# A nanobody on the charged strand-and-helix face of a MarR-family regulator

The surface covered here is a patchwork: two neighboring strands offer a histidine, threonines and acidic side chains, a helix beside them brings a proline and several arginines, and a nearby loop exposes acidic residues and backbone. The target is a MarR family transcriptional regulator from Pseudomonadota, and the binder is a nanobody. MarR proteins are typically DNA-binding regulators.

Target sequence: MTTQNEKTELLQLADFLPYRLATLANRISYAIAEAYSSRFHLTIPAWRVMAVLGLEDNLTAADLVSRTAMDKVAISRAVSSLLDMECIHRELDEDDRRRALLTLTPKGRDIYQRIIPLARCYEQDLLNQLSDEEQQALKQITNKLQKRVNQWERNNVNPATLNKE

Starting nanobody: QVQLQESGGGLVQAGGSLRLSCAASGRTGLILDIGWFRQAPGTEREFVAAIIVRSGVTYYADSVKGRFTISIDKAKNTVYLQMNSLKPEDTAVYYCAARLRSGGLNSPEYWGQGTQVTVSS

Structure prediction before any mutation:
């Protein structure tokens, strides 16, 4: 019969939750972008910056990095693009003139308001594939996972300390 | 809380000019930006022009650049929209809108009741 060969451990990406979530999120973002990118000349990073500023004004570029979980270079390019398009405005902080604060312009806010229903249309179509129970469970599951990830960051978790509590 | 009162609308022939006014009252010291939007029957409301109160920086929709000029008289808390070279497609109800500075969440918006501008061919 066959001899026992060494088993090679493979990361099966189709069953690996981080890969599944990342690819799903990326494909949803591309679909939503089809509705706004050519019409408003916005990239996905630029739209994400606008979406954050639609909820909070007077943010720094560092705040945008934190809120979007995007790298600094992508944020810098998105901010420059939005400034050139007059969709955001930059002013120095009255209390600390070394800080530049960003907010949506009225032009940017108008564009933001036009994109919202397009984005919600895609979200609603996805949710309609789910029962009410599944929608509720999805909300609870994503909240639980987000809380655990937040704990990793607060506790400086690494493989040596993971899963002890 | 801010109240906005538009005035200056009316009927004008194509190629003519019209000046809209928006007088702001109430807590005007919190106004971040103020500007104009318009809506024709059967269409969505669209951005026209705005001014950032603190810096004086202005923004315009592409369709009105070079024809419209927004300005502010801070002593009167009044924003003006000078509309030159008017076209029939400029026909709409013009609304003044202001966004107030907040603590970082949900900047409140206030709107006037609108003033009709009609441009005849």
């Amino acid at each position: 019969m066959t001899t026992q060969n060494e088993k090679t451990e493979l990361l099966q990406l189709a069953d690996f939750l981080p890969y599944r979530l990342a690819t799903l999120a990326n494909r949803i973002s591309y679909a939503i972008a089809e509705a706004y990118s050519s019409r408003f000349h916005l990239t996905i990073p630029a739209w994400r910056v606008m979406a954050v500023l639609g909820l909070e004004d007077n943010l720094t570029a560092a705040d945008l990095v934190s809120r979007t979980a995007m790298d600094k270079v992508a944020i810098s390019r998105a901010v420059s693009s939005l400034l050139d398009m007059e969709c955001i405005h930059r002013e120095l902080d009255e209390d600390d003139r070394r800080r530049a604060l960003l907010t949506l312009t009225p032009k940017g806010r108008d564009i933001y308001q036009r994109i919202i229903p397009l984005a919600r249309c895609y979200e609603q179509d996805l949710l309609n594939q789910l029962s009410d129970e599944e929608q509720q469970a999805l909300k609870q599951i994503t909240n639980k996972l987000q809380k655990r990830v937040n704990q990793w960051e607060r506790n400086n978790v690494n493989p040596a300390t993971l899963n002890k509590e | 809380q801010v109240q906005l009162q538009e005035s200056g609308g009316g009927l004008v022939q194509a190629g003519g000019s019209l000046r809209l006014s928006c007088a702001a009252s109430g807590r005007t010291g919190l106004i971040l930006d103020i500007g104009w939007f318009r809506q024709a029957p059967g269409t969505e409301r669209e951005f026209v022009a705005a001014i950032i109160v603190r810096s004086g920086v202005t923004y315009y929709a592409d369709s009105v650049k070079g024809r419209f000029t927004i300005s502010i008289d801070k002593a009167k808390n009044t924003v003006y929209l000078q509309m030159n070279s008017l076209k029939p497609e400029d026909t709409a109800v013009y609304y003044c809108a202001a966004r107030l500075r907040s603590g970082g969440l949900n900047s409140p918006e206030y709107w006037g009741q609108g003033t009709q501008v009609t441009v005849s061919s």

Numbering runs sequentially along each chain as shown, so it does not follow an antibody scheme. All structures and binding outcomes here are computer estimates from predicted interfaces; nothing has been measured.

In the starting model, binder CDR2 lies along the target strands, with Tyr59 at target His89 and Arg54 paired with target Glu91 and Glu94. Binder Asp33 and Glu109 pair with target Arg109, while CDR3 reaches the target loop around Leu55 to Asn58. This is the first baseline, and each design is compared with the baseline standing at that point.

## CDR1 and the tip of CDR3

The design with p.Gly103Arg, in binder CDR3, ranks about level with the baseline, which stays in place. Neither the glycine nor the arginine has a steady target contact. Nearby, binder Leu105 loses its contact with target Glu56 and Glu109 its packing against target Arg109, yet the ranking hardly moves.

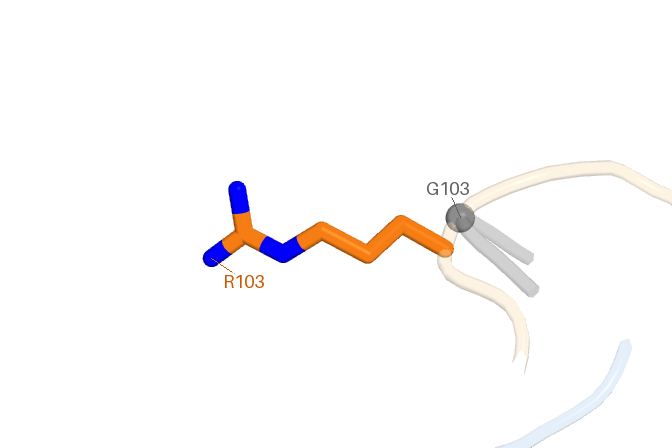
Close-up of p.Gly103Arg, with the old side chain gray and the new one orange; no target residue (blue elsewhere) is close enough to be drawn. The close-ups each come from a single predicted structure, whose polar contacts are dashed; only those that persist from model to model count as bonds in the text.

With p.Leu32Gln in CDR1, the design is more likely to bind, by the model, and becomes the baseline. Leu32 only grazes target Asp57, whereas Gln32 hydrogen-bonds to target Thr103. A polar side chain probably suits this polar spot better than a greasy one. The backbone of binder Ser102 also gains a hydrogen bond to target Asn58.

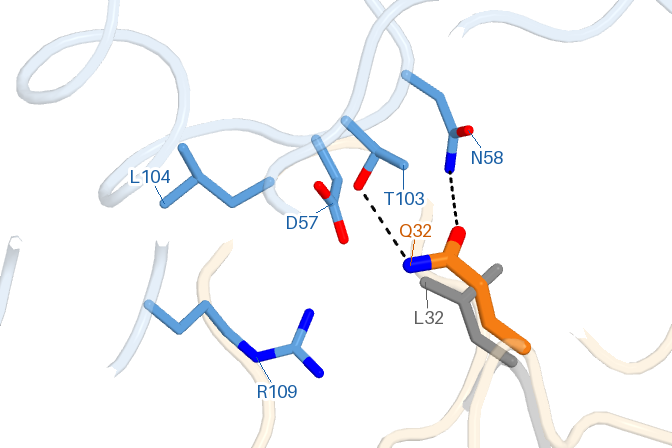
Close-up of p.Leu32Gln beside target Asp57, Asn58, Thr103, Leu104 and Arg109.

The substitution p.Gly104Tyr, near the tip of CDR3, ranks lower, and the baseline is kept. Gly104 lies lightly against target Glu56 and Asp57; Tyr104 finds no steady partner. Binder Ile52 also loses target His89, and Ser102 loses its backbone bond to Asn58. The likely reason is size: a bulky ring replaces a residue with no side chain.

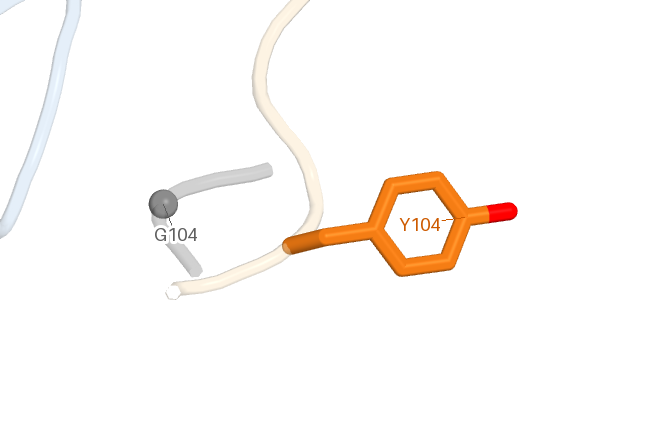
Close-up of p.Gly104Tyr, with the old binder laid onto the new pose; no target residue is close enough to be drawn.

In CDR1, p.Asp33Ala is computed to be unfavorable and is not carried forward. Asp33 touches target Pro106 and forms a salt bridge with target Arg109. Alanine keeps the proline contact but has no charge to offer the arginine, which plausibly accounts for the drop.

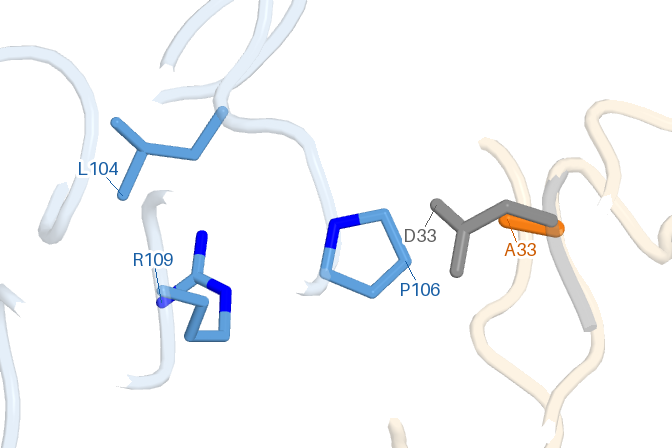
Close-up of p.Asp33Ala beside target Leu104, Pro106 and Arg109.

The substitution p.Gly103Arg returns, now in the background that carries Gln32, and here predicted binding is stronger; the design becomes the baseline. The contacts don't explain it. The new side chain comes near the target's own Arg99, a like charge that should not help by itself. The same change was neutral before Gln32 was present, so its value appears to depend on the surroundings.

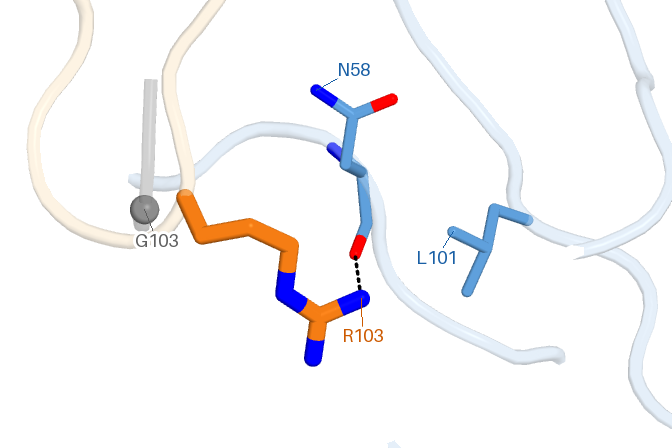
Close-up of p.Gly103Arg in the Gln32 background, beside target Asn58 and Leu101.

## CDR2 on the strands, CDR3 on the loop

Placed at the end of CDR2, p.Tyr59Arg ranks far lower, and the baseline stands. Tyr59 rests against target Glu86, His89 and Thr105 and hydrogen-bonds to His89. For Arg59 the model gives no trustworthy placement, so its contacts cannot be read. Losing the aromatic ring is a reasonable suspect.

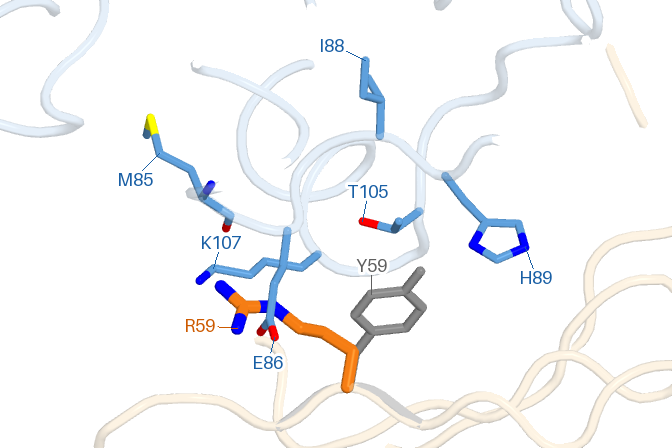
Close-up of p.Tyr59Arg, laid onto the earlier design's pose, beside target Met85, Glu86, Ile88, His89, Thr105 and Lys107.

At the CDR3 glycine, p.Gly104Glu weakens the modelled interaction, and the baseline is retained. Gly104 shares a backbone-to-backbone hydrogen bond with target Asp57, which disappears with Glu104. Binder Glu44 also loses its salt bridge to target Arg39, and Tyr59 its packing on His89. An added negative charge beside the acidic Glu56 and Asp57 is probably unwelcome.

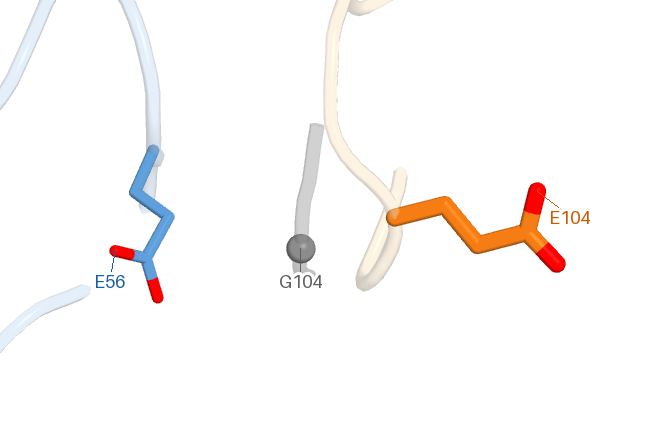
Close-up of p.Gly104Glu beside target Glu56.

One design pairs p.Gln32Met in CDR1 with p.Leu105Trp in CDR3, and it is less likely to bind, by the model; neither change is kept. Met32 gives up the hydrogen bond to target Thr103, while Trp105 makes fuller contact with target Leu55. Binder Ser55 loses its hydrogen bond to Glu91, although Ser107 gains one to Asp57. The lost polar contact at position 32 may matter, but the pair cannot be separated.

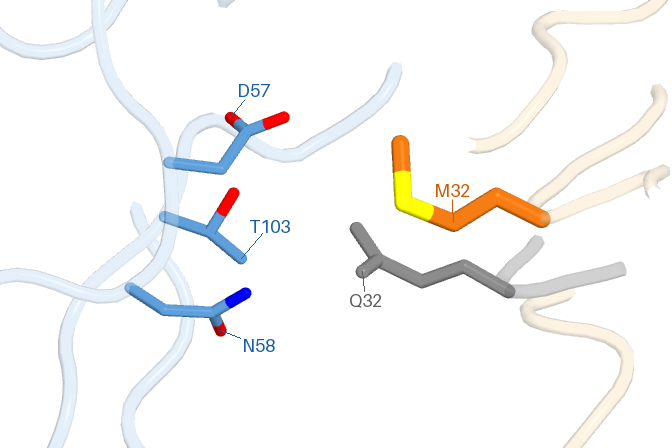
Close-up of p.Gln32Met, from the design that also carries p.Leu105Trp, beside target Asp57, Asn58 and Thr103.

The combination of p.Ala50Arg in CDR2 and p.Ser102Asn in CDR3 falls far below the baseline, which remains. Ala50 sits against target Pro106, and the backbone of Ser102 bonds to target Asn58. Neither replacement has a reliable modelled position. A long, charged side chain in place of a tiny one beside proline is a plausible problem, though the design doesn't show which change is responsible.

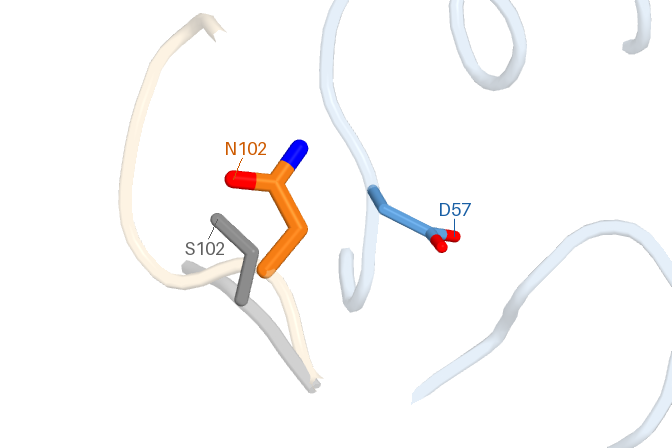
Close-up of p.Ser102Asn, from the design that also carries p.Ala50Arg, laid onto the earlier design's pose beside target Asp57.

Joining p.Arg54Asp in CDR2 to p.Ser102Met in CDR3 makes predicted binding much weaker, so the baseline is unchanged. Arg54 holds a salt bridge with target Glu94; Asp54 has no steady contact. Met102 keeps the backbone hydrogen bond to Asn58. Reversing the charge opposite acidic residues is the likelier cause, but the two changes were not tested apart.

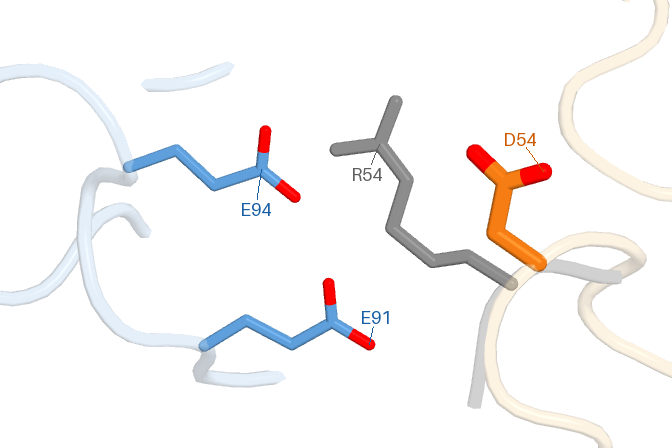
Close-up of p.Arg54Asp, from the design that also carries p.Ser102Met, beside target Glu91 and Glu94.

## The center of CDR2, against His89 and Pro106

The design with p.Ile52Phe, in the middle of CDR2, ranks higher and becomes the baseline. Ile52 touches target His89 alone, while Phe52 also covers Thr103, Thr105 and Pro106. Its larger aromatic surface probably outweighs the contacts lost elsewhere: Gln32 with Thr103, Glu44 with Arg39, and binder Arg99 with Asp57.

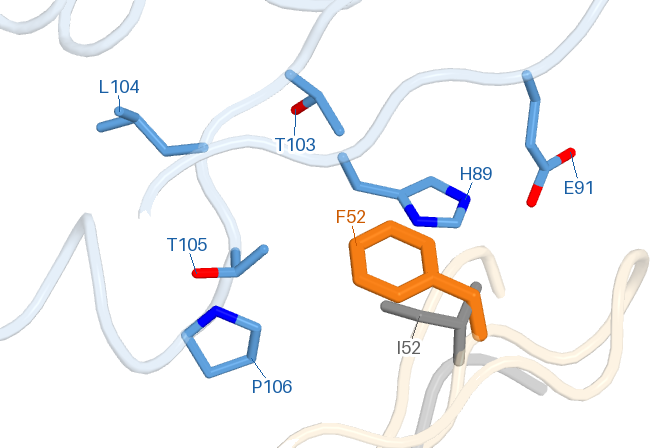
Close-up of p.Ile52Phe beside target His89, Glu91, Thr103, Leu104, Thr105 and Pro106.

Next door on the strands, p.Tyr59Phe is computed to be unfavorable, and the tyrosine stays. Phe59 keeps the packing on target Glu86, His89 and Thr105 but has no hydroxyl, and the hydrogen bond to His89 goes with it. That loss is the simplest reading, although the backbone bond from binder Arg45 to target Arg114 also vanishes.

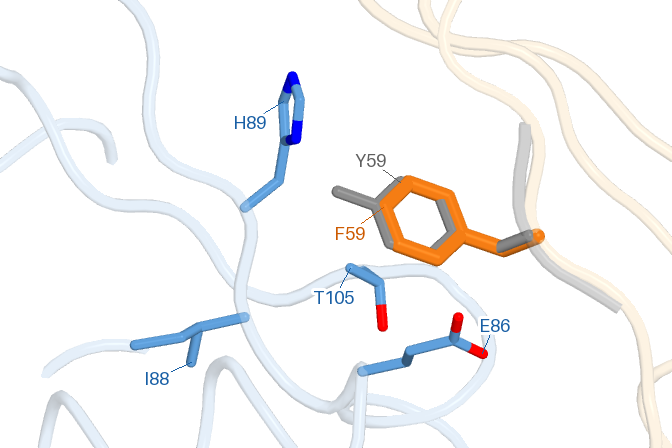
Close-up of p.Tyr59Phe beside target Glu86, Ile88, His89 and Thr105.

With p.Phe52Tyr and p.Val57Ile together in CDR2, the design ranks lower and the baseline holds. Tyr52 keeps target His89 and Thr103 but loses Thr105 and Pro106; Ile57 stays on His89, just as Val57 does. The reduced contact at position 52 may explain the result, with the share of each change unresolved.

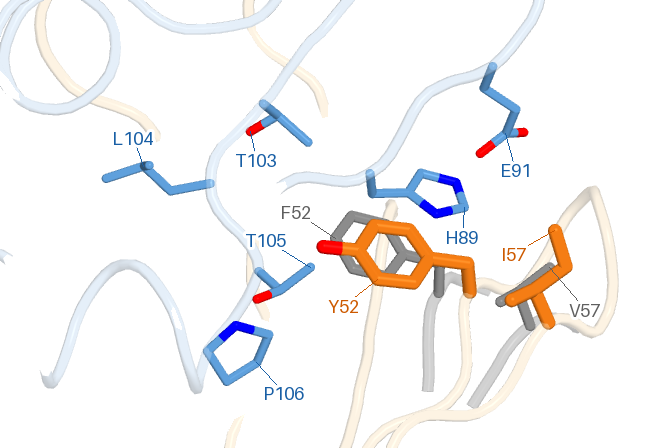
Close-up of p.Phe52Tyr and p.Val57Ile beside target His89, Glu91, Thr103, Leu104, Thr105 and Pro106.

The single substitution p.Phe52Lys leaves the design far less likely to bind, by the model, and it is dropped. The modelled position of Lys52 is too uncertain to interpret. Replacing a broad aromatic surface with a flexible charged chain probably sacrifices the nonpolar contact with target Pro106.

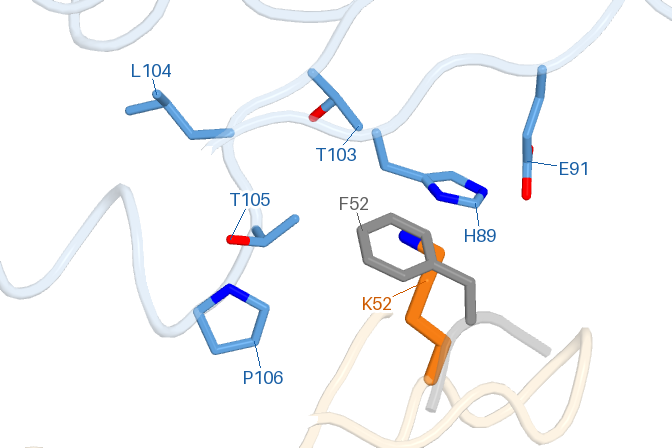
Close-up of p.Phe52Lys beside target His89, Glu91, Thr103, Leu104, Thr105 and Pro106.

When p.Phe52Leu is combined with p.Arg54Val, the modelled interaction gets much weaker, and the baseline is kept. Leu52 reaches only target His89, and Val54 has no steady contact where Arg54 bridges to Glu91 and Glu94. Lost aromatic surface and lost positive charge are both credible causes; this design cannot divide the blame.

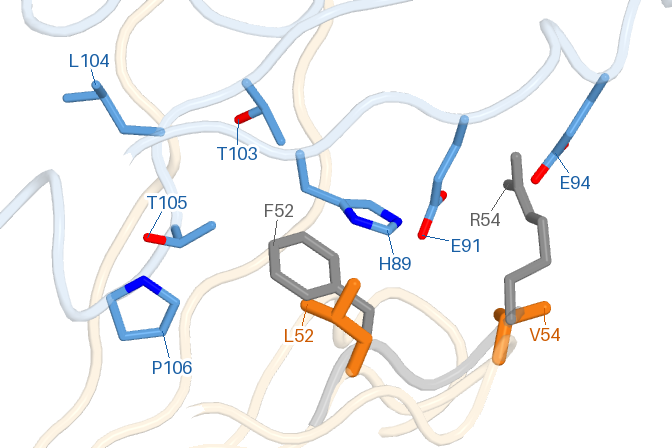
Close-up of p.Phe52Leu and p.Arg54Val beside target His89, Glu91, Glu94, Thr103, Leu104, Thr105 and Pro106.

## The CDR3 loop and the acidic end of CDR2

In CDR3, p.Leu105Tyr leaves the ranking essentially unchanged, and the baseline keeps leucine. Leu105 lightly touches target Leu55, Glu56 and Asp57; Tyr105 has a backbone-to-backbone hydrogen bond with Asp57. Elsewhere, Asp33 loses Pro106 and Phe47 loses Asp110, so gains and losses may roughly cancel.

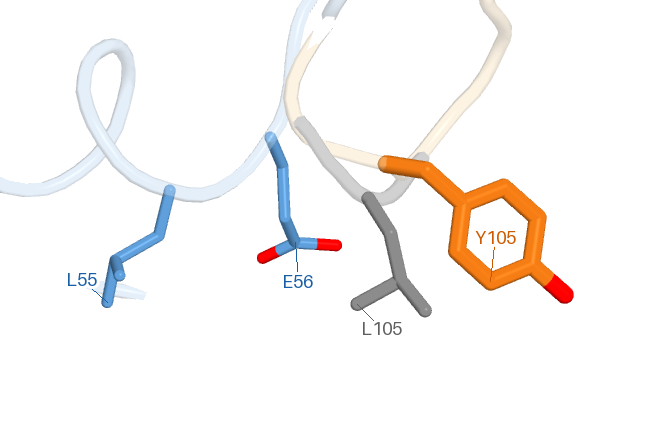
Close-up of p.Leu105Tyr beside target Leu55 and Glu56.

The CDR2 pair p.Arg54Lys and p.Ser55Pro is predicted to bind more weakly, so neither is adopted. Lys54 keeps a salt bridge to target Glu94 but not the one to Glu91, and Pro55 loses the side-chain hydrogen bond that Ser55 makes to Glu91. Binder Arg101 gains a salt bridge to Glu91, evidently without full compensation. The two effects remain entangled.

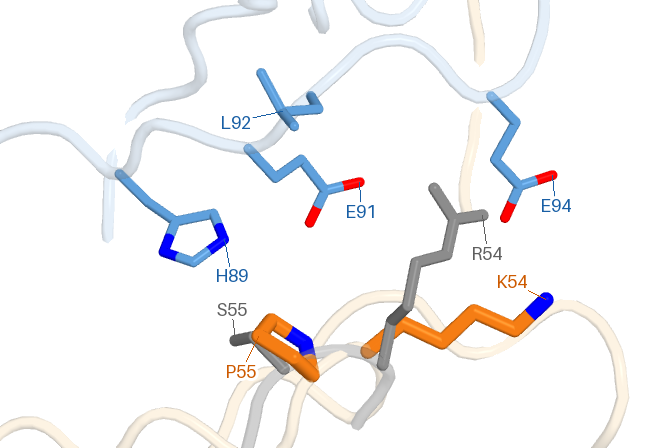
Close-up of p.Arg54Lys and p.Ser55Pro beside target His89, Glu91, Leu92 and Glu94.

The design carrying p.Ser55Asp in CDR2 and p.Asn106Ala in CDR3 ranks higher and becomes the baseline. Asp55 hydrogen-bonds to target His89, though it sits near the like-charged Glu91. Ala106 keeps the backbone-to-backbone bond with target Leu55, so that contact does not need the asparagine side chain. The new bond to His89 may help, but the credit cannot be assigned to either change.

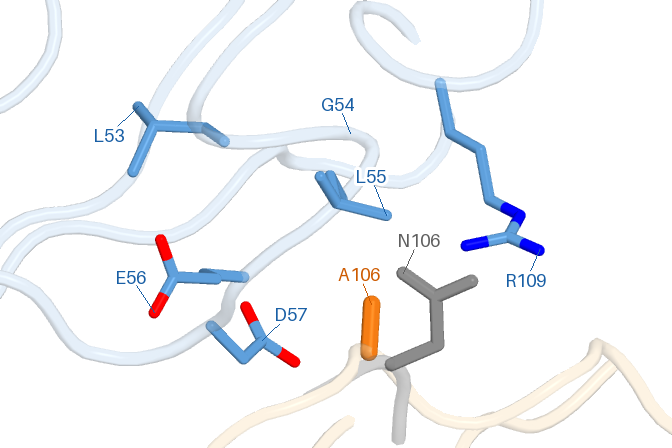
Close-up of p.Asn106Ala, from the design that also carries p.Ser55Asp, beside target Leu53, Gly54, Leu55, Glu56, Asp57 and Arg109.

This is the best design overall, and it ranks far above the starting nanobody. It carries Gln32, Phe52, Asp55, Arg103 and Ala106.

Best design: QVQLQESGGGLVQAGGSLRLSCAASGRTGLIQDIGWFRQAPGTEREFVAAIFVRDGVTYYADSVKGRFTISIDKAKNTVYLQMNSLKPEDTAVYYCAARLRSRGLASPEYWGQGTQVTVSS

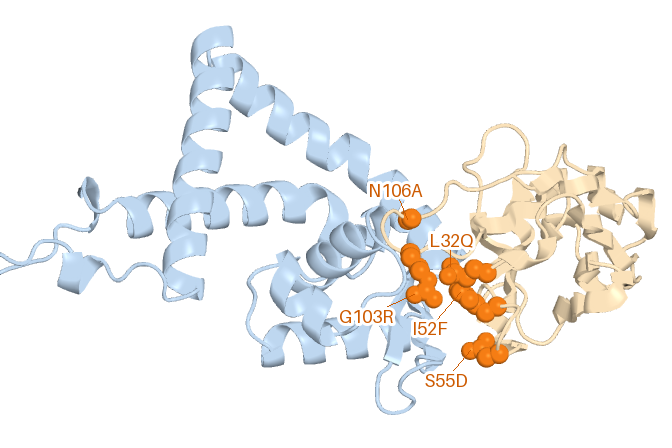
The whole complex, with the target pale blue, the binder pale orange and the side chains that differ from the start shown as orange spheres.

## What this surface wants from a binder

The predictions favor an aromatic anchor on the strands. At position 59, tyrosine is preferred: phenylalanine keeps the packing but ranks lower, and arginine does far worse. At position 52, phenylalanine improves on isoleucine and lysine is strongly disfavored; tyrosine and leucine also fall, but only alongside other changes.

Charge should oppose charge. Asp33 is worth keeping for target Arg109. Arg54 suits target Glu91 and Glu94, and every design that replaces it drops, though always with a second substitution present. Position 55 accepts aspartate in the best design, with its own contribution unproven.

Near the target's acidic loop, the predictions favor glycine at position 104, where both tyrosine and glutamate do worse. Glutamine at 32 improves on leucine. Position 105 tolerates leucine or tyrosine, and alanine at 106 preserves the backbone contact. Arginine at 103 helps only in one of the two backgrounds tried, for reasons the contacts leave open. A bulky charge at position 50 is best avoided for now, since its only test was a poor one shared with another change.